Mutating a minibinder against an Escherichia EAL domain-containing protein

The target is an EAL domain-containing protein from Escherichia, or possibly one domain of it: MEVIYIVEPIISTSTNKLIAVEVLSRFYSNEGAILSTQKVLGIFTSKMKINLLKSQLNTIIKYKYFFECHNILCSINVDYDTCLYIYGNKQIQELLINNKFIAIEISENYPDLSDEDYIISFLLTLTDNVWLDDFGNGNATMVMTPTY

The starting minibinder is: MSKEEKESEKVVKKAVAILSKMEEHEKDEEHRKAIRELKELIKKNANNKKLVVLAKEFLEKRKKAKNKEEVEQPLALFIFQVFFHFLSKKRIN

This is the structural model for those sequences.
């Protein structure tokens, strides 16, 4: 199985400007057929999800110049397990602190709990660019999803 | 050479020419190096159909641009799409 990262544009509807790109994973079988992203991620272990995060961050950092030069944010998608890993890993924390153009988009599958406010509040100490996909919870910047 | 390959070469040459102009105006050596790396990546993949599609979309958006910012945004998106699509491929166990 192979993975390729792609980017999708995030365009402000009020200014019609490109404001960010969202990093997405595309999975392919050994025969080259595209696989369901939801199915593949659904069977990933926590370790595999963490390795995917690290691989995405390493890819993003290679192109730091282009993000900063154009003032474009780069969002990564994280779930609860990944947030817990970030909370416990100082190297990734420092990477996010030093690279504010990287935005953190919280997965809709993130549990609704008061304990989770602590972890999300911690992520907000690393960067202002933490995005949530719900009404009114908001320490996050509202994100406009581009249409394809 | 096939018709498709000739069209692909024309599209890729146009994209590389635009990047060369961007490189000429870039004052920072690290930035110039990054543009050169992108140009080499595009040249190495000139026959790739996904690259040709991305380059055509970029050139079409650039053609419709009305101001300096609308010229730069399609370029930025093209840069990210090319880098991610062609440099991120990894095998998973």
């Amino acid at each position: 199985m192979e993975v390729i990262y792609i980017v999708e544009p995030i365009i402000s509807t009020s200014t019609n400007k490109l404001i960010a790109v969202e990093v997405l994973s595309r999975f392919y079988s050994n025969e080259g057929a595209i696989l369901s992203t939801q199915k593949v991620l659904g069977i990933f272990t926590s370790k595999m999800k963490i390795n995917l995060l690290k691989s995405q961050l390493n890819t993003i950092i290679k192109y730091k110049y282009f993000f900063e030069c154009h003032n474009i944010l780069c969002s990564i998608n994280v779930d609860y397990d990944t947030c817990l890993y970030i909370y416990g890993n100082k190297q990734i924390q420092e990477l996010l602190i030093n690279n504010k153009f990287i935005a953190i988009e919280i997965s809709e599958n993130y549990p609704d709990l008061s304990d989770e406010d602590y972890i999300i509040s911690f992520l907000l100490t690393l960067t202002d660019n933490v995005w949530l996909d719900d009404f009114g919870n908001g320490n996050a910047t509202m994100v406009m999803t581009p249409t394809y | 050479m096939s018709k498709e390959e000739k069209e692909s070469e024309k599209v890729v040459k146009k994209a590389v020419a635009i990047l060369s102009k961007m490189e000429e105006h870039e004052k920072d050596e690290e930035h110039r190096k990054a543009i050169r790396e992108l140009k080499e990546l595009i040249k190495k993949n000139a026959n790739n159909k996904k690259l040709v599609v991305l380059a055509k979309e970029f050139l079409e958006k650039r053609k419709k641009a009305k101001n300096k910012e609308e010229v730069e945004q399609p370029l930025a998106l093209f840069i990210f799409q090319v880098f991610f699509h062609f440099l991120s491929k990894k095998r998973i166990n």

All structures and binding outcomes here are predicted by computation, and none is measured.

The first variant changes I to N at position 92, in the binder's terminal strand. I92 makes a backbone hydrogen bond with target M1 and rests against target M1, V3 and F27. The mutation is likely detrimental to binding, so the starting design remains the running best. Asparagine keeps the backbone bond but loses the packing, which suggests that a polar amide suits this greasy patch poorly.

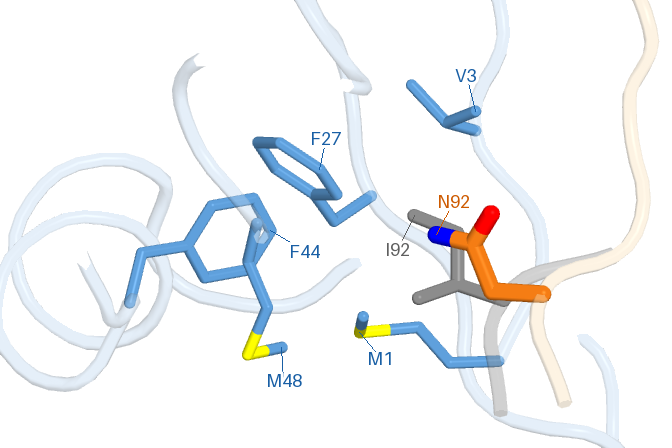
I to N at position 92, with the old side chain in gray, the new one in orange, and target residues including M1, V3 and F27 in blue. Throughout, dashed lines are the polar contacts of just the one model drawn; some don't hold up in repeat predictions, and the text doesn't count them.

The next variant pairs I to N at position 92 with E to Q at position 72, where the glutamate only grazes target H70. This one is dropped, with far weaker predicted binding. Q72 still grazes that histidine, but N92 now has no stable contact, even through its backbone. The strand's end seems to loosen, though the contacts do not explain how the second mutation would contribute.

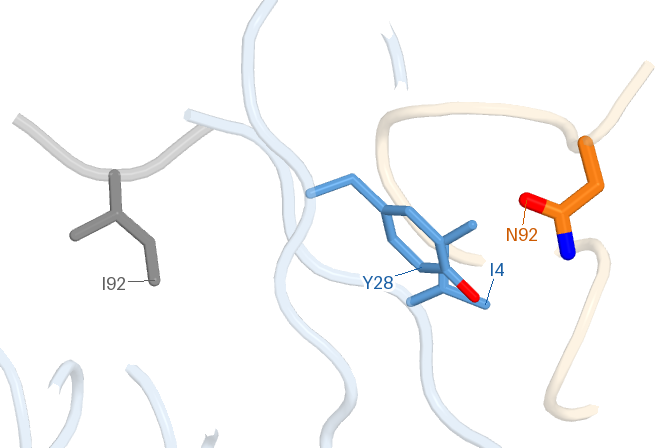
I to N at position 92 near target I4 and Y28, with the old binder overlaid on the new pose.

Another variant changes I to Y at position 92, again replacing the isoleucine against target M1, V3 and F27. It is predicted to engage the target less strongly than the running best and is set aside. Tyrosine retains the backbone bond and touches target M1 and V3, but misses F27. Shape probably matters here as well as hydrophobicity.

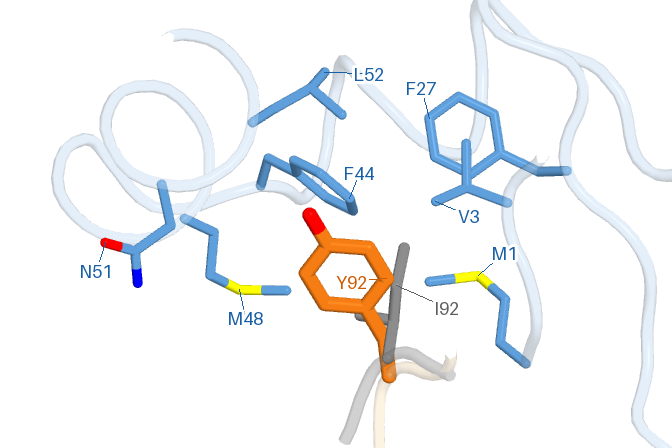
I to Y at position 92, with target M1, V3, F27 and their neighbors.

A to G at position 34 comes with F to E at position 80. A34, in binder helix 2, touches target Y65 and F66, while F80, in helix 4, lies against target F66, F67 and I72. Carrying both mutations, the binder is expected to bind far worse, and neither is kept. It can no longer be placed reliably on the target. Glycine may destabilize its helix, and glutamate would bring a charge into a hydrophobic site, but the effects cannot be separated.

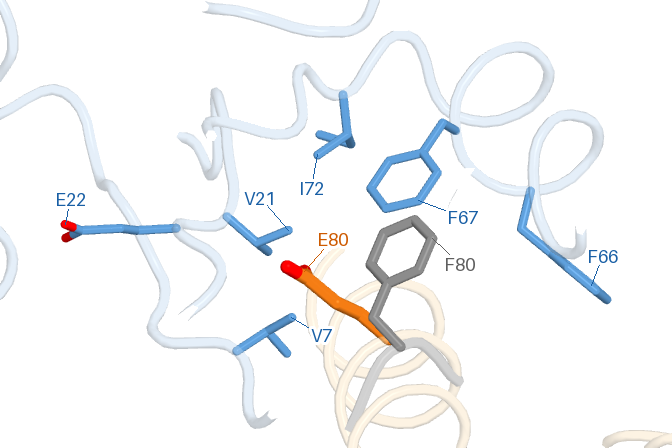
F to E at position 80 near target F66, F67 and I72, with the variant overlaid on the earlier design's pose.

Next is H to F at position 31, where the histidine in helix 2 leans on target Y65. Predicted affinity rises sharply, and this becomes the running best. F31 keeps the contact with target Y65 and extends to F66, C69 and H70. It probably gains by fitting this stretch of target helix better than histidine does.

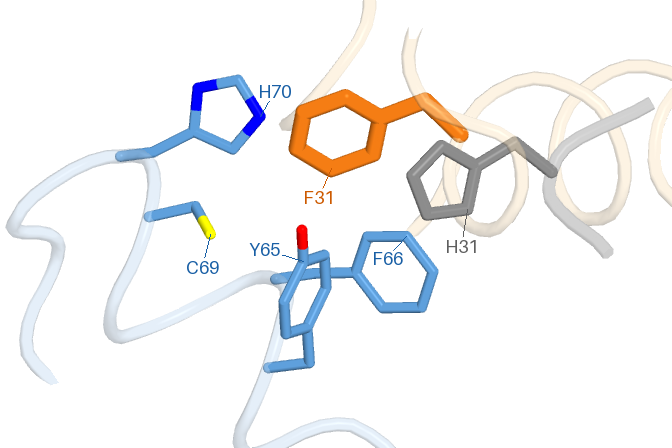
H to F at position 31 near target Y65, F66, C69 and H70, with the old binder overlaid on the new pose.

S to W at position 88 replaces a loop serine that sits against target Y5 and hydrogen-bonds to its backbone. Relative to the running best, the mutation is likely very detrimental to binding, and it is discarded. No dependable bound arrangement emerges. A plausible reason is that the bulky indole cannot fit where serine approaches the target strand so closely.

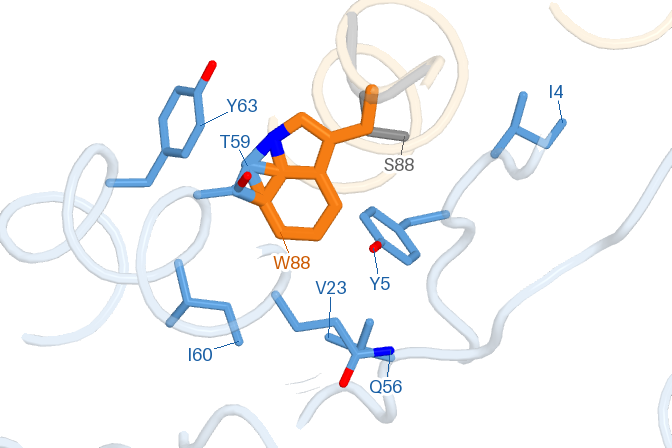
S to W at position 88, with target residues including I4, Y5 and T59.

E to I at position 30 is combined with F to L at position 80. E30 touches target Y65, and F80 contacts target F66, F67 and I72. The variant is a keeper, predicted to bind better, and both mutations carry forward. I30 stays on target Y65, and L80 on target F66 and F67. Binder A76 and I79 gain contact with target F66 as binder A34 loses it, and binder Q73 settles against target K17. Isoleucine may suit the aromatic surface better than glutamate, and leucine may let the helix seat differently, but neither is tested alone.

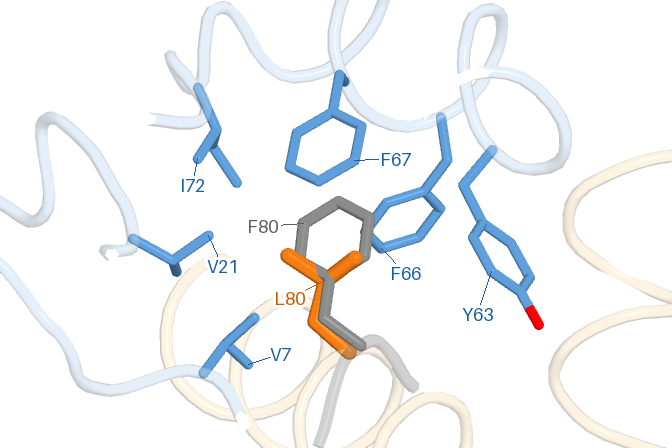
F to L at position 80, with target residues including F66, F67 and I72.

H to Y at position 85 alters a helix 4 residue that rests on target I4. The variant is modelled as engaging the target about as strongly as the running best, which stays in place. Tyrosine only brushes target I4, Y5 and I6, so its larger ring apparently adds little useful packing.

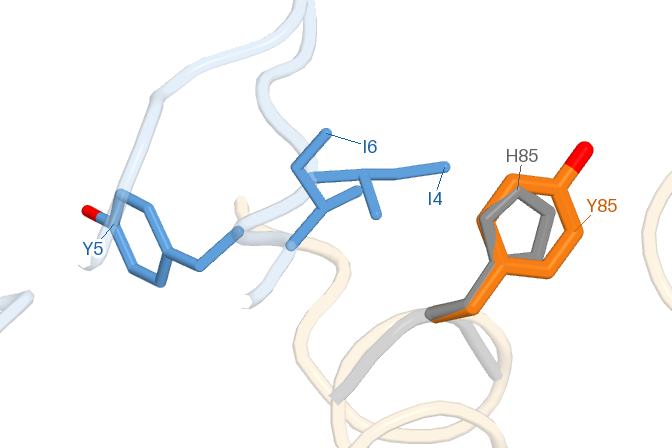
H to Y at position 85, with target I4, Y5 and I6.

The next variant joins F to L at position 31 with L to A at position 87. F31 spans target Y65, F66, C69 and H70, whereas L87 just reaches target Y63. With this pair, the binder is predicted to bind far worse, and it is dropped. L31 retains only target H70, and A87 skims target K62 and Y63. Binder A34 regains target F66, but the salt bridge from binder E69 to target K17 disappears, as does the hydrogen bond from binder Q81 to the backbone of target V7. Such scattered losses suggest a shift of the binder, which either mutation could cause.

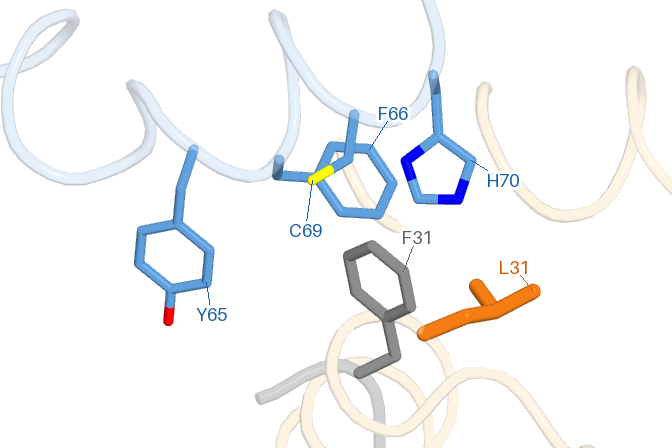
F to L at position 31, with target Y65, F66, C69 and H70.

L to I at position 77 accompanies F to W at position 84. L77 contacts target P9, and F84 nestles among target Y5, I6, V7, T59, I60, Y63 and F67. Predicted affinity falls steeply, and both mutations are left behind. The binder's placement is too uncertain to read new contacts. Tryptophan may overfill the pocket, although isoleucine, which branches close to the backbone, could also disturb the helix.

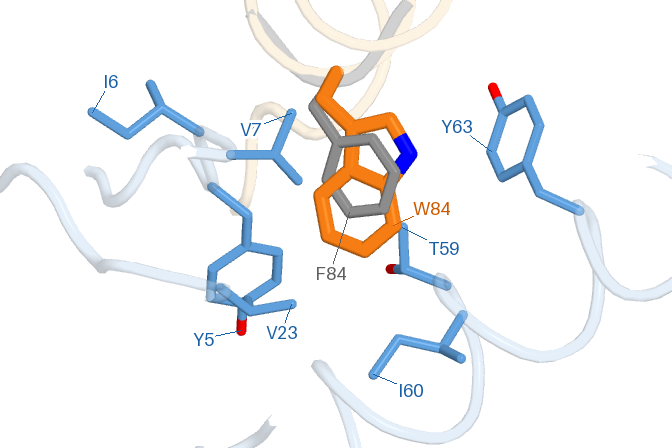
F to W at position 84, with target residues including Y5, V7, I60 and Y63.

I to S at position 79 replaces a helix 4 side chain lying against target F66. The mutation is likely neutral for binding and is not adopted. Serine still touches target F66, and binder D28 picks up contact with target Y65. A large hydrophobic side chain seems unnecessary here.

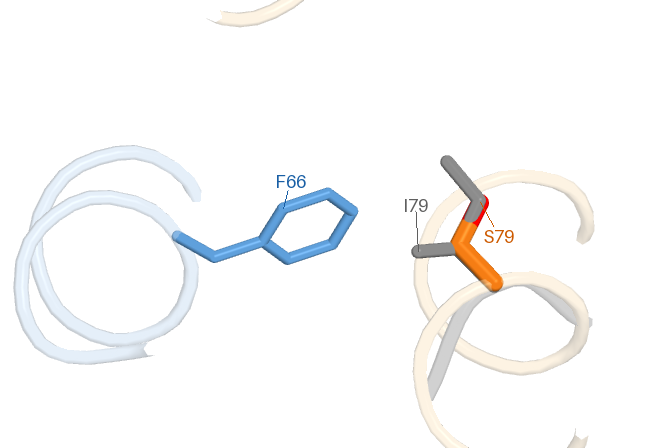
I to S at position 79, with target F66.

F to Y at position 83 adds a hydroxyl to a ring that lies against target Y63. This variant is one to drop, as its computed binding is weaker. Y83 touches the same target residue, so the contacts do not explain the loss. One possibility is that the hydroxyl is partly shielded from water without gaining a partner.

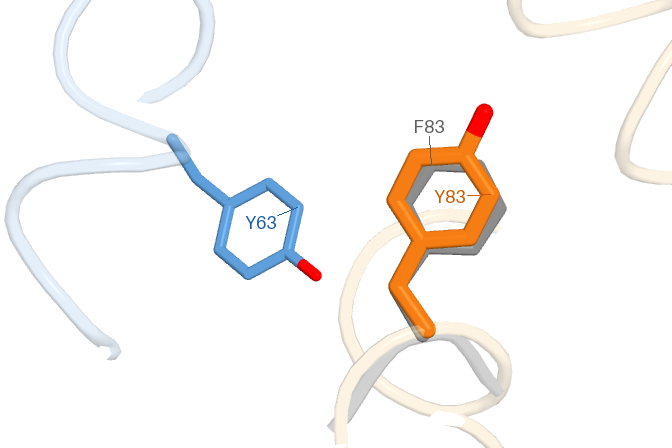
F to Y at position 83, with target Y63.

E to Q at position 69 is paired with K to R at position 89. Both original residues form salt bridges, E69 with target K17 and K89 with target E2, and K89 also touches target I4. The variant is expected to engage the target about as strongly as the running best, which is retained. R89 preserves the lysine's contacts, while Q69 has no lasting contact and binder Q73 slips off target K17. The bridge to that lysine therefore looks dispensable, unless the arginine offsets its loss.

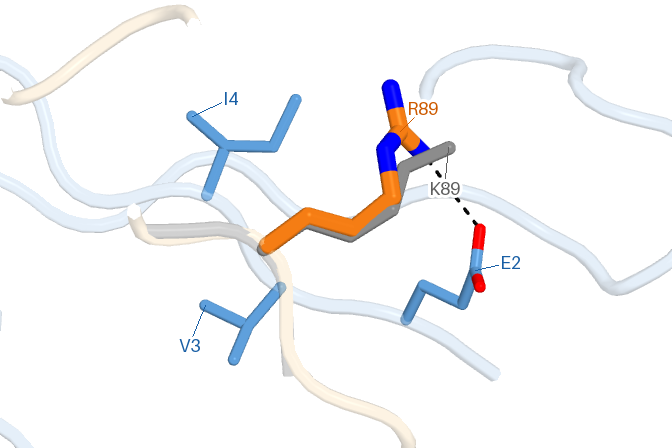
K to R at position 89, with target E2, V3 and I4.

F to A at position 83 comes with K to H at position 89, changing the ring on target Y63 and the lysine beside target E2 and I4. Carrying these mutations, the binder is predicted to bind worse, so neither goes forward. A83 still meets target Y63, and H89 keeps its neighbors but trades the salt bridge for a hydrogen bond. Binder F84 also loses target F67. Reduced hydrophobic surface, weaker charge pairing or both could be responsible.

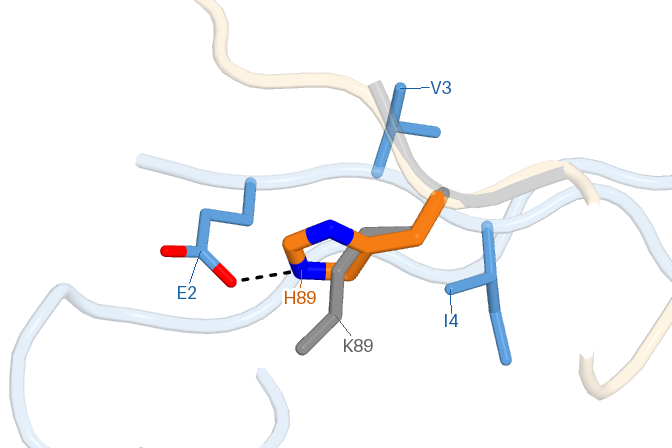
K to H at position 89, with target E2, V3 and I4.

F to T at position 31 puts a small polar residue in place of the ring covering target Y65, F66, C69 and H70. Predicted affinity goes up, making this the running best. T31 touches target H70 and hydrogen-bonds to it. Binder I30 and A34 gain target F66, and binder L80 reaches target V21, although binder D28 loses a hydrogen bond to target Y65. Phenylalanine and threonine seem to help by different routes, the first through broad coverage and the second through a polar bond and room for its neighbors to pack.

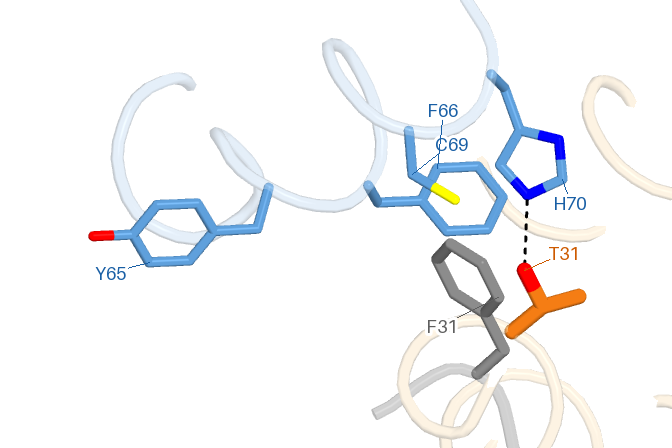
F to T at position 31, with target Y65, F66, C69 and H70.

I to E at position 30 is combined with L to A at position 87. I30 now lies on target Y65 and F66, and L87 has only glancing contact with target Y63. The pair is likely highly detrimental to binding and is rejected. E30 keeps only target Y65, and A87 still skims target Y63. Binder T31 loses its packing against target H70, while binder D28 recovers its bond to target Y65. A charge may suit the aromatic patch poorly. However, both variants containing A87 fare much worse, so L87 may matter more than its contacts suggest.

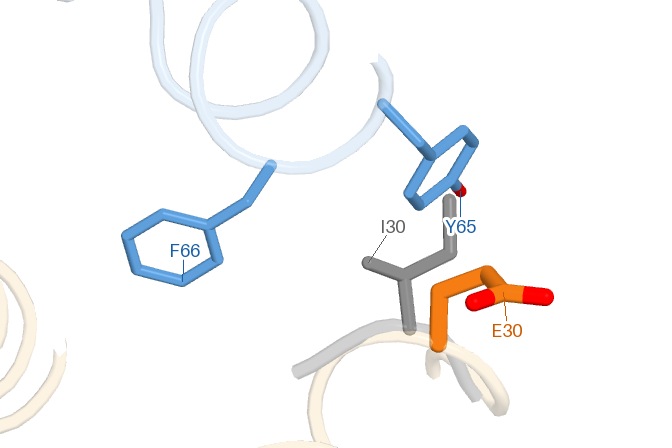
I to E at position 30, with target Y65 and F66.

E to D at position 69 shortens the acidic side chain that lies along target K17 and forms a salt bridge with it. The prediction is no real gain or loss, and the running best stands. Aspartate keeps the bridge without the packing. Together with the earlier glutamine variant, this suggests a tolerant position.

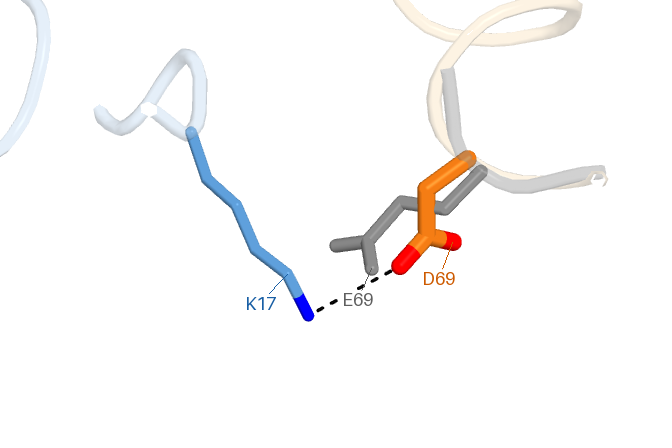
E to D at position 69, with target K17.

L to F at position 80 is tried with K to R at position 90. L80 contacts target V21, F66, F67 and I72. K90 rests on target V3, shares a backbone hydrogen bond with it, and sits near the like charge of target K62. The variant is predicted to engage the target less strongly than the running best and is not kept. R90 retains those interactions, adding contact with target Y5 and hydrogen bonds to target S55 and T59. Yet F80 misses target V21, binder T31 loses target H70, and binder Q73 loses target K17. The larger ring may displace the helices enough to outweigh the new bonds, though the arginine could also be at fault.

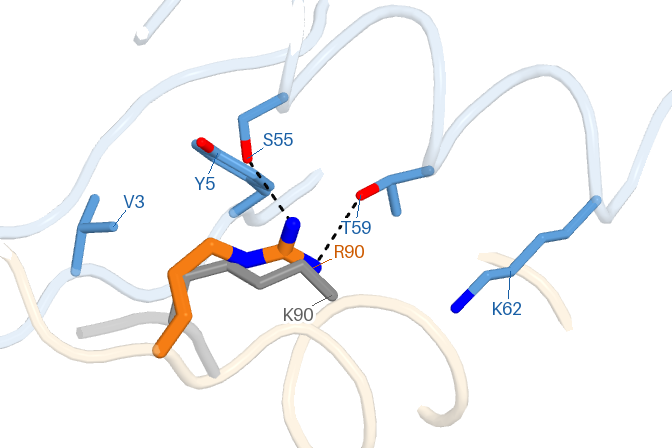
K to R at position 90, with target V3, Y5, S55, T59 and K62.

The best design overall carries E to I at position 30, H to T at position 31 and F to L at position 80. It is predicted to bind far better than the starting design, and its interface is modelled with confidence.

Its sequence is: MSKEEKESEKVVKKAVAILSKMEEHEKDEITRKAIRELKELIKKNANNKKLVVLAKEFLEKRKKAKNKEEVEQPLALFILQVFFHFLSKKRIN

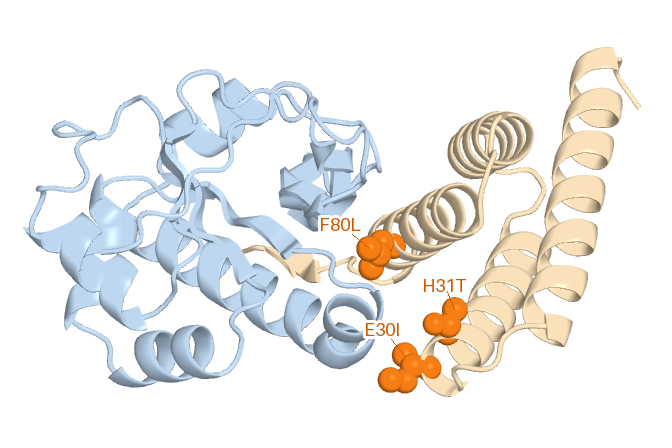
The whole final complex, with the target in pale blue, the binder in pale orange, and side chains that differ from the start as orange spheres.

For this target, the predictions favor a hydrophobic helix face with carefully sized side chains. Binder F84 fills the pocket around target Y5, V7, I60 and Y63, binder L80 covers target V21, F66, F67 and I72, and binder F83 lies on target Y63. On helix 2, they favor a hydrophobic residue at position 30 against target Y65 and F66, although that change is never tested alone. At position 31, phenylalanine improves on histidine, and a threonine that hydrogen-bonds to target H70 does better still.

Along the target's first strand, the favored design keeps a small serine at position 88, a positive charge at position 89 facing target E2, and backbone pairing through positions 90 and 92, with isoleucine at 92 reaching target F27. Binder positions 69, 79 and 85 tolerate the substitutions tried without a gain.

The predictions argue against tryptophan at binder position 88, tyrosine at 83, and asparagine or tyrosine at 92. With less certainty, because the evidence comes from paired mutations, they also discourage glutamate at positions 30 and 80, glycine at 34, tryptophan at 84 and alanine at 87.